# Reviewing a minibinder for the bacterial ribonuclease P protein

The target is the protein component of bacterial ribonuclease P, the enzyme that trims the 5′ leader from precursor tRNA.

Target sequence: MVPAQNRLKGAKEIKLLFEKGRGAFGILCGIKYRKNNLKISRFAFVVGLKVSKSAVKRNTAKRRLREAVRKHIKETKPGLDVAIIAKQAIIEAKFDQIEKDVVGLFKKIGLL

The starting design is a three-helix minibinder of 75 residues: DKEEELYIFLDLLVEQAVDDIVENGDNNYEEIFKKIFEEFKEAFKESGMPFSEKFIKEMYSEYYKYFLEEIKARQ

This is the structural model for those sequences.
């Protein structure tokens, strides 16, 4: 699990992210991100209905995506709110591929 | 695309609500979902995309089912 302080929460904060955030694209997921005014970065994870109609598959992918982020979270720079959005390809991906995609995206946006 | 981003917004609101429900044991599912769906409706209206009551009712029904599935999967 991602630590509680690093969880992006609140409908208002999510709306701001989608209205004013920037995007970046990987192979297995994309991200929306924006600067916050905090001493930490916060993360939200989406494996939506269009990725898979199977709740089991969506939850498996979501858990693996959260774990990939958790492994690197102490190395992330502060000050960003980040939503990580799974693509359909994540369902069949191996964990190492998910982790590589996440790390690549984090480097792209200056989190790592 | 605007439509895809609105779906992602709703998906994220559902995710947060499900996490809160599971952590706190709240069972007011439809009340909670109705509140987050109103946030989606406001964002949808602000986007300027075509809006119909039929479309909104279908979205509500589909996403309420999805919301319940996500809760069940984590219990």
């Amino acid at each position: 699990m991602v630590p509680a302080q690093n969880r992006l929460k609140g409908a208002k904060e999510i709306k701001l992210l989608f209205e004013k955030g920037r995007g970046a694209f990987g192979i297995l997921c994309g991200i929306k991100y924006r600067k916050n005014n905090l001493k930490i970065s916060r993360f939200a994870f989406v494996v939506g209905l269009k990725v898979s109609k199977s709740a089991v598959k969506r939850n498996t992918a979501k858990r693996r995506l959260r774990e990939a982020v958790r492994k690197h979270i102490k190395e992330t720079k502060p000050g960003l709110d980040v939503a990580i959005i799974a693509k359909q390809a994540i369902i069949e991906a191996k964990f190492d591929q998910i982790e590589k995609d996440v790390v690549g995206l984090f480097k792209k946006i200056g989190l790592l | 695309d605007k439509e895809e981003e609105l779906y992602i917004f709703l998906d994220l609101l559902v995710e947060q609500a499900v996490d809160d429900i599971v952590e706190n044991g709240d069972n007011n599912y439809e009340e909670i979902f109705k509140k987050i769906f109103e946030e989606f409706k406001e964002a949808f209206k602000e986007s300027g995309m075509p809006f119909s009551e039929k479309f909104i009712k279908e979205m509500y029904s589909e996403y309420y089912k999805y919301f319940l599935e996500e809760i069940k999967a984590r219990q």

The site mixes basic side chains with exposed hydrophobic ones. Binder helix 1 lies across the target's I14, F18, V46 and I85, reaching its R7–G10 loop and its K62 and R66. Helix 3 meets the target's L49 and R58.

All structures and binding effects here are evaluated by computer, not measured. Each variant carries one or more binder replacements and is compared with the template, the best design up to that point.

## I8M and F9Q

As a result of I8M and F9Q, predicted affinity is lost. M8 keeps the isoleucine's contacts with target F18 and I85, but Q9 reaches only F18, whereas the phenylalanine also covers I14 and K15. Losing that hydrophobic cover is a plausible cause, though salt bridges to target K62 and R66 also lapse. The template stays.

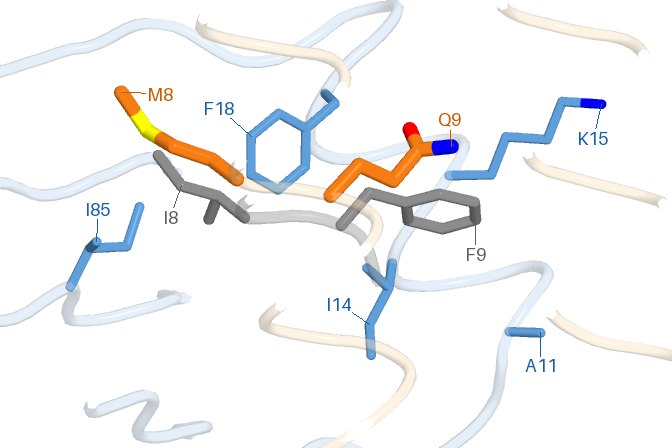
F9Q and I8M beside target I14, K15, F18 and I85, with old side chains gray, new ones orange and target residues blue. Each close-up shows one of several predicted models, with close polar atoms joined by dashes; the text follows the consensus of the predictions, so the two can differ.

## I8L, D19N, Y63R and E70Q

When I8L, D19N, Y63R and E70Q are modeled, the complex is destabilized. L8 adds target V46 to its neighbors, but R63 only grazes the L49 that the tyrosine rests against. N19 gives up a salt bridge to target R66, and Q70 trades those to R58 and K62 for hydrogen bonds to N59 and K62. No single cause can be isolated, and none of the four is kept.

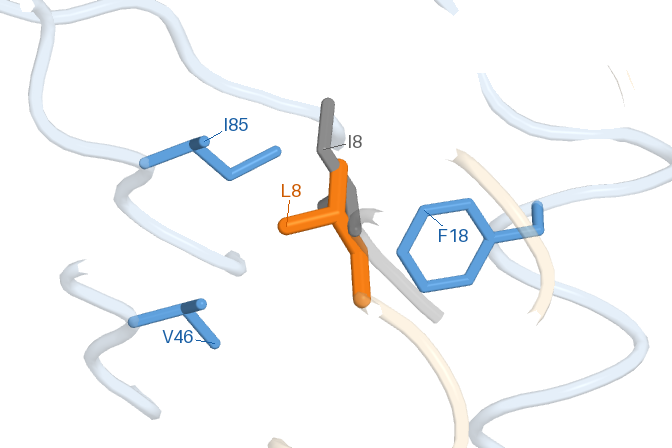
I8L with target F18, V46 and I85.

## Y66F

On this prediction, Y66F would make binding about the same. The ring still lies against target L49 and R58 and now meets G48, so the hydroxyl appears dispensable. The template retains tyrosine.

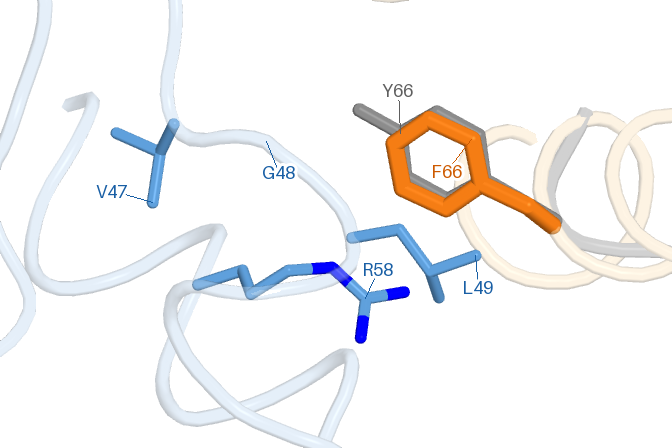
Y66F with target G48, L49 and R58.

## D19A

Modeling suggests that, upon D19A, the binder retains its affinity. Alanine loses the salt bridge to target R66 and finds no other partner. That pair seems to add little, perhaps because binder E15 also engages R66. D19 stays.

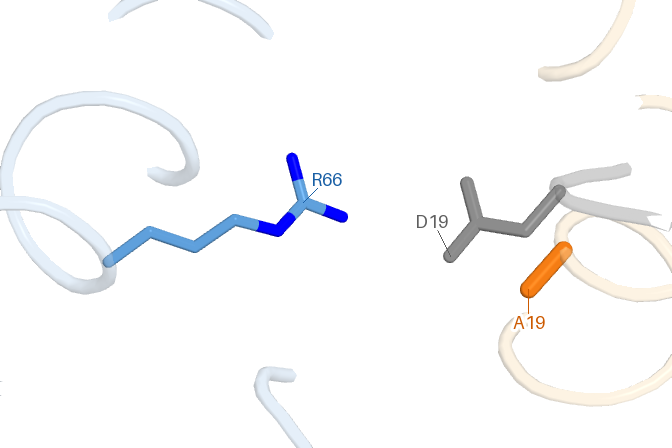
D19A near target R66.

## E39F and A73V

As a result of E39F and A73V, affinity is predicted to rise. On helix 2, a glutamate with no stable partner becomes a ring lying against target A11, K12 and K15. On helix 3, an alanine that just brushes target N59 becomes a valine touching A55, V56 and N59. Either or both may help by burying more nonpolar surface. This variant becomes the template.

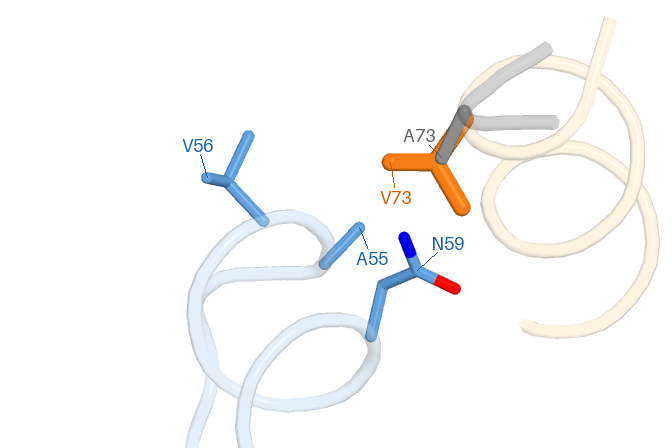
A73V with target A55, V56 and N59.

## Y66F and E70R

When Y66F and E70R are modeled, the complex is strongly destabilized. F66 keeps target L49 and R58 but loses G48. R70 puts a positive charge beside target R58 and K62, where the glutamate forms salt bridges. Since Y66F alone is tolerated in the starting design, repulsion is the likelier explanation. Neither is adopted.

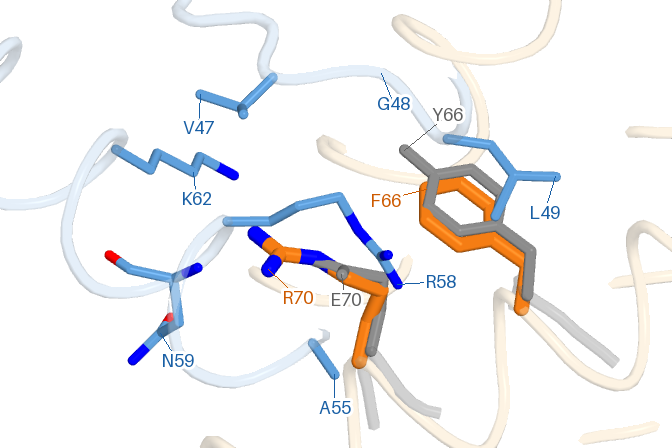
Y66F and E70R with target L49, R58 and K62.

## I8F, L13I, E15G and E23L

On this prediction, I8F, L13I, E15G and E23L would make binding much weaker. F8 and I13 gain contact with target F18 and I14, respectively. However, G15 loses the salt bridges to target K62 and R66, and L23 those to R7 and K9. Glycine also tends to destabilize a helix. These losses probably outweigh the added packing, and the template stands.

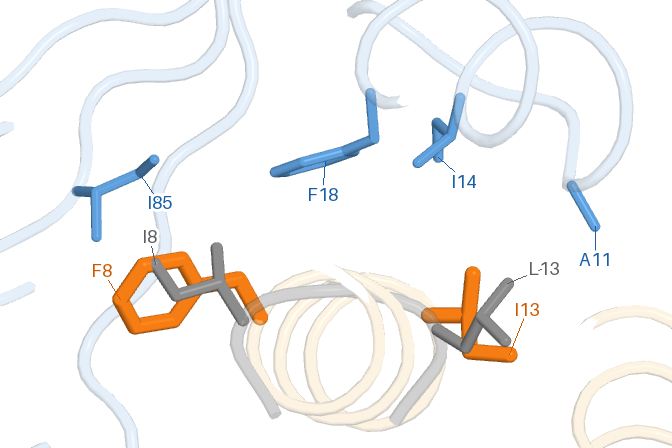
I8F and L13I with target A11, I14, F18 and I85.

## Y66F and V73D

Modeling suggests that, upon Y66F and V73D, the binder loses affinity. F66 again slips off target G48. D73 hydrogen-bonds to target N59 but holds a carboxylate against nonpolar A55 and V56, a likely desolvation cost that valine avoids. The variant is set aside.

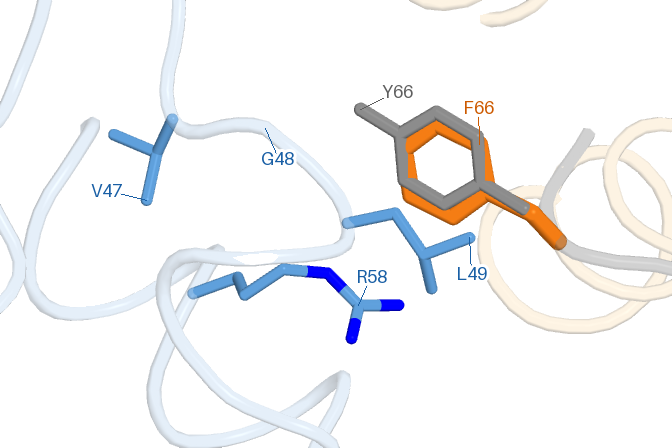
Y66F with target V47, G48, L49 and R58.

## E69Q

As a result of E69Q, predicted affinity is neither gained nor lost. The salt bridge to target R58 becomes a hydrogen bond, suggesting that a neutral polar partner suffices here. E69 remains.

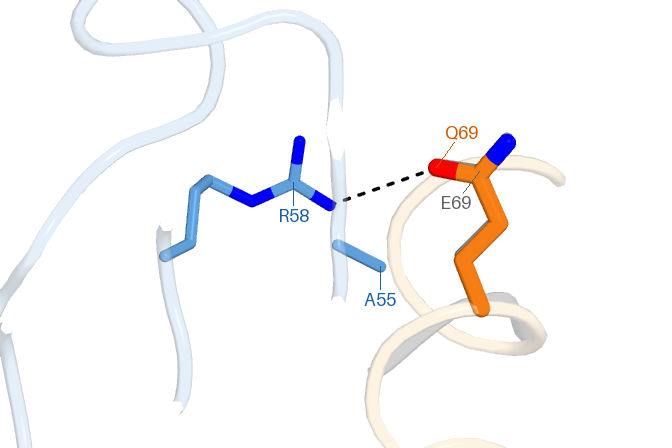
E69Q with target A55 and R58.

## Q16D and A43S

When Q16D and A43S are modeled, the complex is stabilized. D16 gives up the glutamine's hydrogen bond to the target L8 backbone, keeps the one to G10 and adds a salt bridge to R7. Binder D19 also pairs with R7. S43 touches target K15, where the alanine has no lasting contact. A short acid plausibly suits this basic loop, although the serine may contribute. Both enter the template.

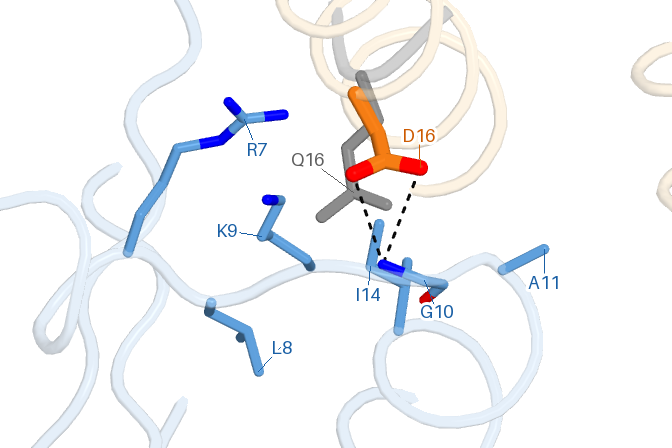
Q16D with target R7, L8, K9, G10 and I14.

## E23K and F39Y

On this prediction, E23K and F39Y would make binding little different. Y39 holds target A11 and K15 but not K12. K23 loses its link to target R7, while binder D16 and D19 switch from R7 to K9, which may compensate. The template is unchanged.

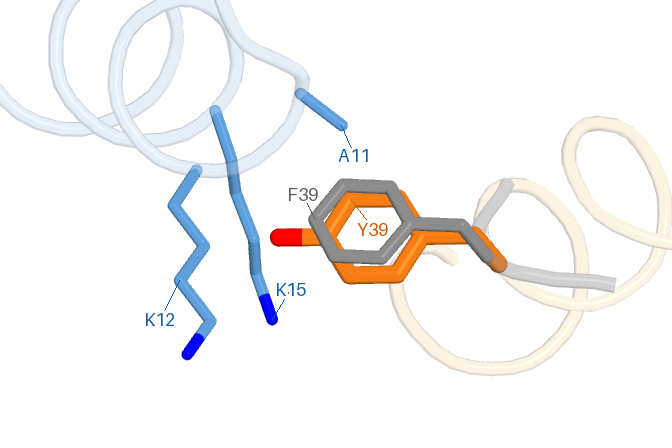
F39Y with target A11, K12 and K15.

## L12A

Modeling suggests that, upon L12A, the binder gains affinity. Alanine keeps target F18 and V46 while giving up I14 and A83. Meanwhile, binder D11 and E15 form hydrogen bonds to the backbone of target L49 and V47, respectively, though salt bridges from E15 to R66 and E70 to K62 lapse. The smaller side chain probably lets helix 1 settle closer to that backbone. A12 is carried forward.

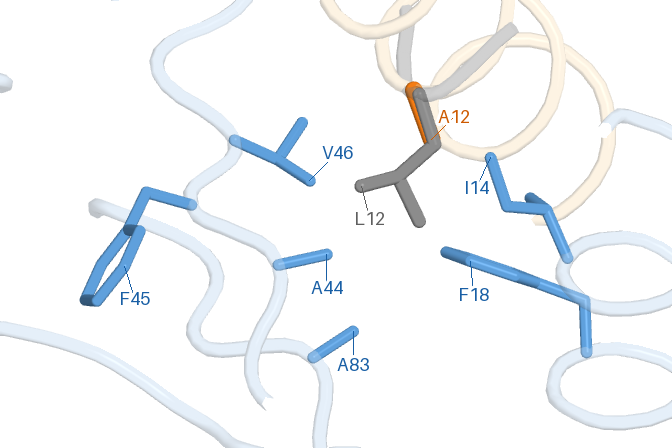
L12A with target I14, F18, V46 and A83.

## Y7E, F39M, Y66F and E70N

As a result of Y7E, F39M, Y66F and E70N, modeled affinity is gained. E7 replaces ring contact with target K50 by a salt bridge, and M39 preserves contact with A11 and K15. F66 loses a hydrogen bond to the target V47 backbone but still covers G48, L49 and R58. N70 hydrogen-bonds to R58 in place of a salt bridge. The new charge pair at K50 may help, but the credit cannot be divided. All four join the template.

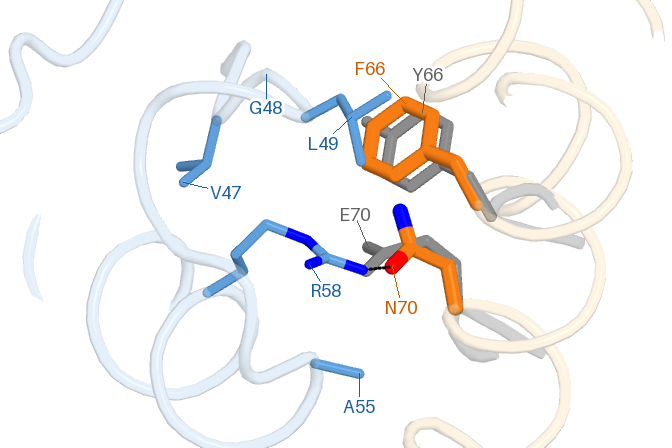
Y66F and E70N with target V47, G48, L49 and R58.

## E15L, D16S, E23R and E69I

When E15L, D16S, E23R and E69I are modeled, the complex is greatly destabilized. L15 can neither hydrogen-bond to target V47 nor pair with K62, and S16 loses the bond to G10. R23 brings like charge near target K9, while I69 scarcely reaches R58. Stripping so much acid from a partner of this basic site probably explains the drop. The template is retained.

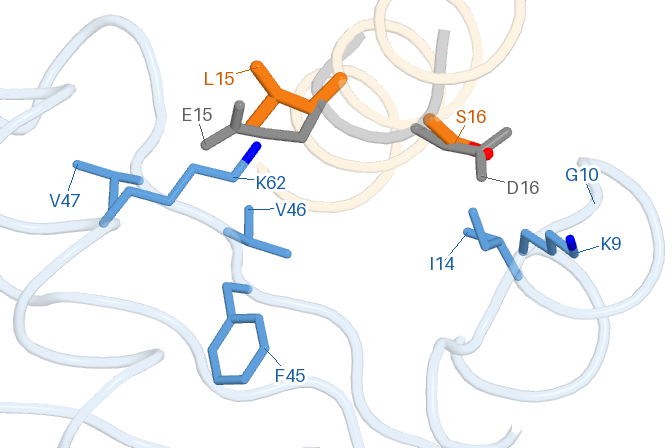
E15L and D16S with target K9, G10, V46, V47 and K62.

## D11E

On this prediction, D11E would make binding essentially no different. The longer acid keeps the contact with target G48 and the hydrogen bond to the L49 backbone, so either length seems workable, even though binder E7 loses its pairing with K50. D11 stays.

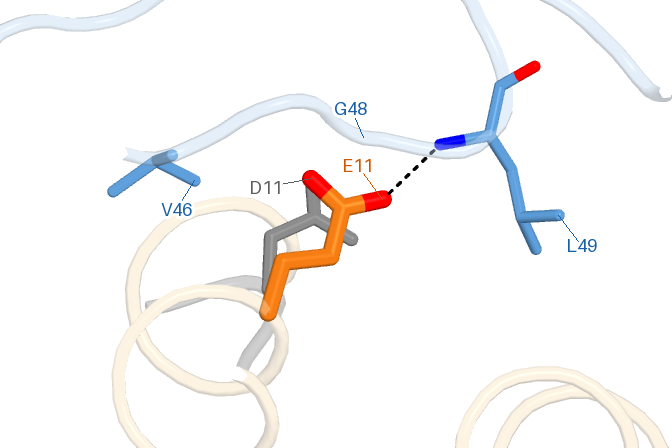
D11E with target V46, G48 and L49.

## R74Q

Modeling suggests that, upon R74Q, affinity holds roughly steady. Glutamine removes a positive charge near target K62 but also loses the hydrogen bond to N59, and the effects may cancel. R74 remains.

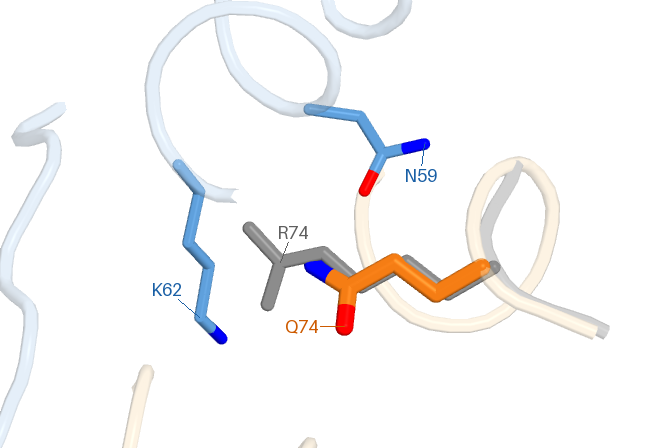
R74Q with target N59 and K62.

## K41L

As a result of K41L, predicted affinity scarcely changes. Neither side chain on this part of helix 2 makes lasting contact with the target, which fits the outcome. The template keeps lysine.

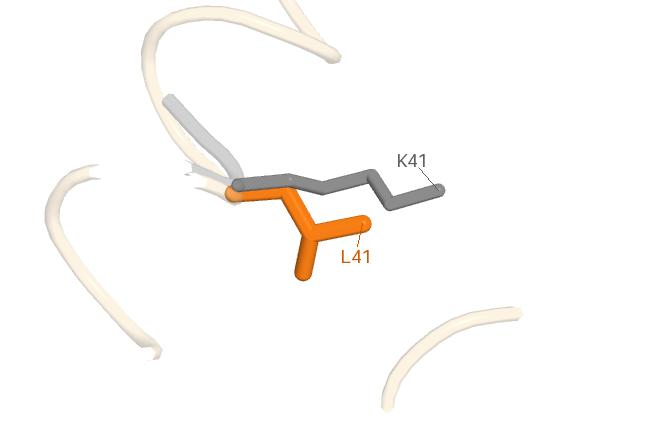
K41L, with no target residue close enough to be drawn.

## F9I, A12I, L13K and E23D

When F9I, A12I, L13K and E23D are modeled, the complex is severely destabilized and the binder adopts a different pose. I9 and I12 both lose target F18, and I12 leaves V46 for K9 and I14. K13 abandons target A11 and I14, and D23 no longer pairs with R7 or K9. Crowding at position 12 and a charge on the hydrophobic face are plausible causes, though the shift obscures individual effects. None is kept.

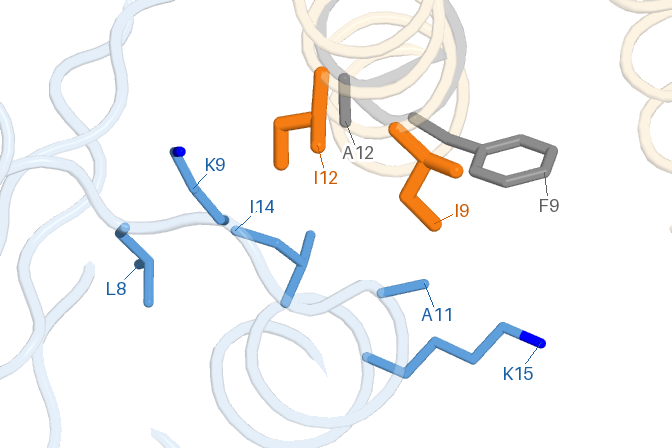
F9I and A12I with target K9, A11, I14 and K15, the old binder laid onto the new pose.

## E7Y, M39E, F66Y and N70E

On this prediction, E7Y, M39E, F66Y and N70E would make binding weaker. These restore the starting residues. Y66 keeps the ring's contacts, and E70 regains salt bridges to target R58 and K62. However, Y7 only skims target K50, and E39 exchanges packing against A11 and K15 for a salt bridge to K12. Binder D11 also loses its backbone bond to L49. The restored charge pairs apparently fail to offset these losses, and the template stays.

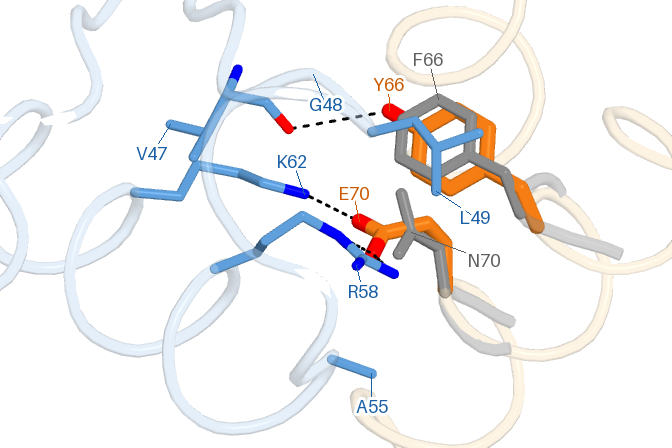
F66Y and N70E with target G48, L49, R58 and K62.

## The resulting design

The best design overall is the template established by Y7E, F39M, Y66F and E70N: DKEEELEIFLDALVEDAVDDIVENGDNNYEEIFKKIFEMFKESFKESGMPFSEKFIKEMYSEYYKFFLENIKVRQ

Relative to the start, it carries Y7E, L12A, Q16D, E39M, A43S, Y66F, E70N and A73V. It is predicted to bind far better, with a confidently modeled interface.

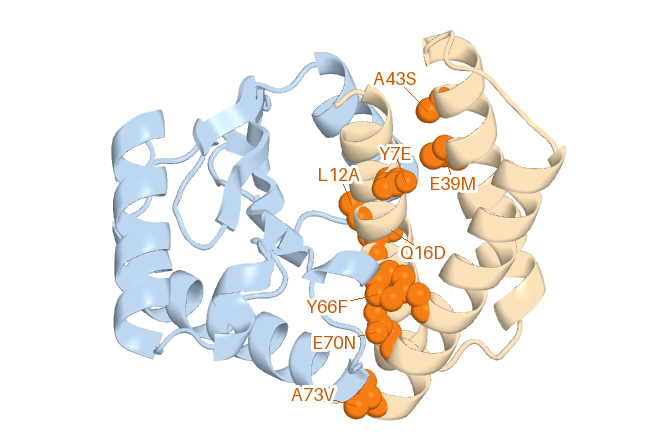
The whole final complex, target pale blue and binder pale orange, with side chains that differ from the start as orange spheres.

## What this target asks of a binder

The predictions favor a close-fitting hydrophobic face on helix 1. Binder I8, F9 and L13 cover the target's A11, I14, F18 and I85, while position 12, facing F18 and V46, does best small. L12A is the only gain traced to a single replacement, so the other preferences are less certain.

Around that face, the models favor acids: binder E7 near target K50, aspartate or glutamate at 11 by the L49 backbone, E15 at V47 and K62, and D16 at G10. Nonpolar side chains appear to suit the edges, with methionine or an aromatic at 39 against target A11 and K15, an aromatic at 66 over L49 and R58, and valine at 73 against A55 and V56.

Not every salt bridge appears necessary. Binder positions 19 and 69 tolerate neutral residues, and 70 carries asparagine in the best design. The predictions argue against a positive charge at 70, an acid at 73, bulk at 12, polar residues at 9 or 13, and removing several acids together, especially when E15 is among them.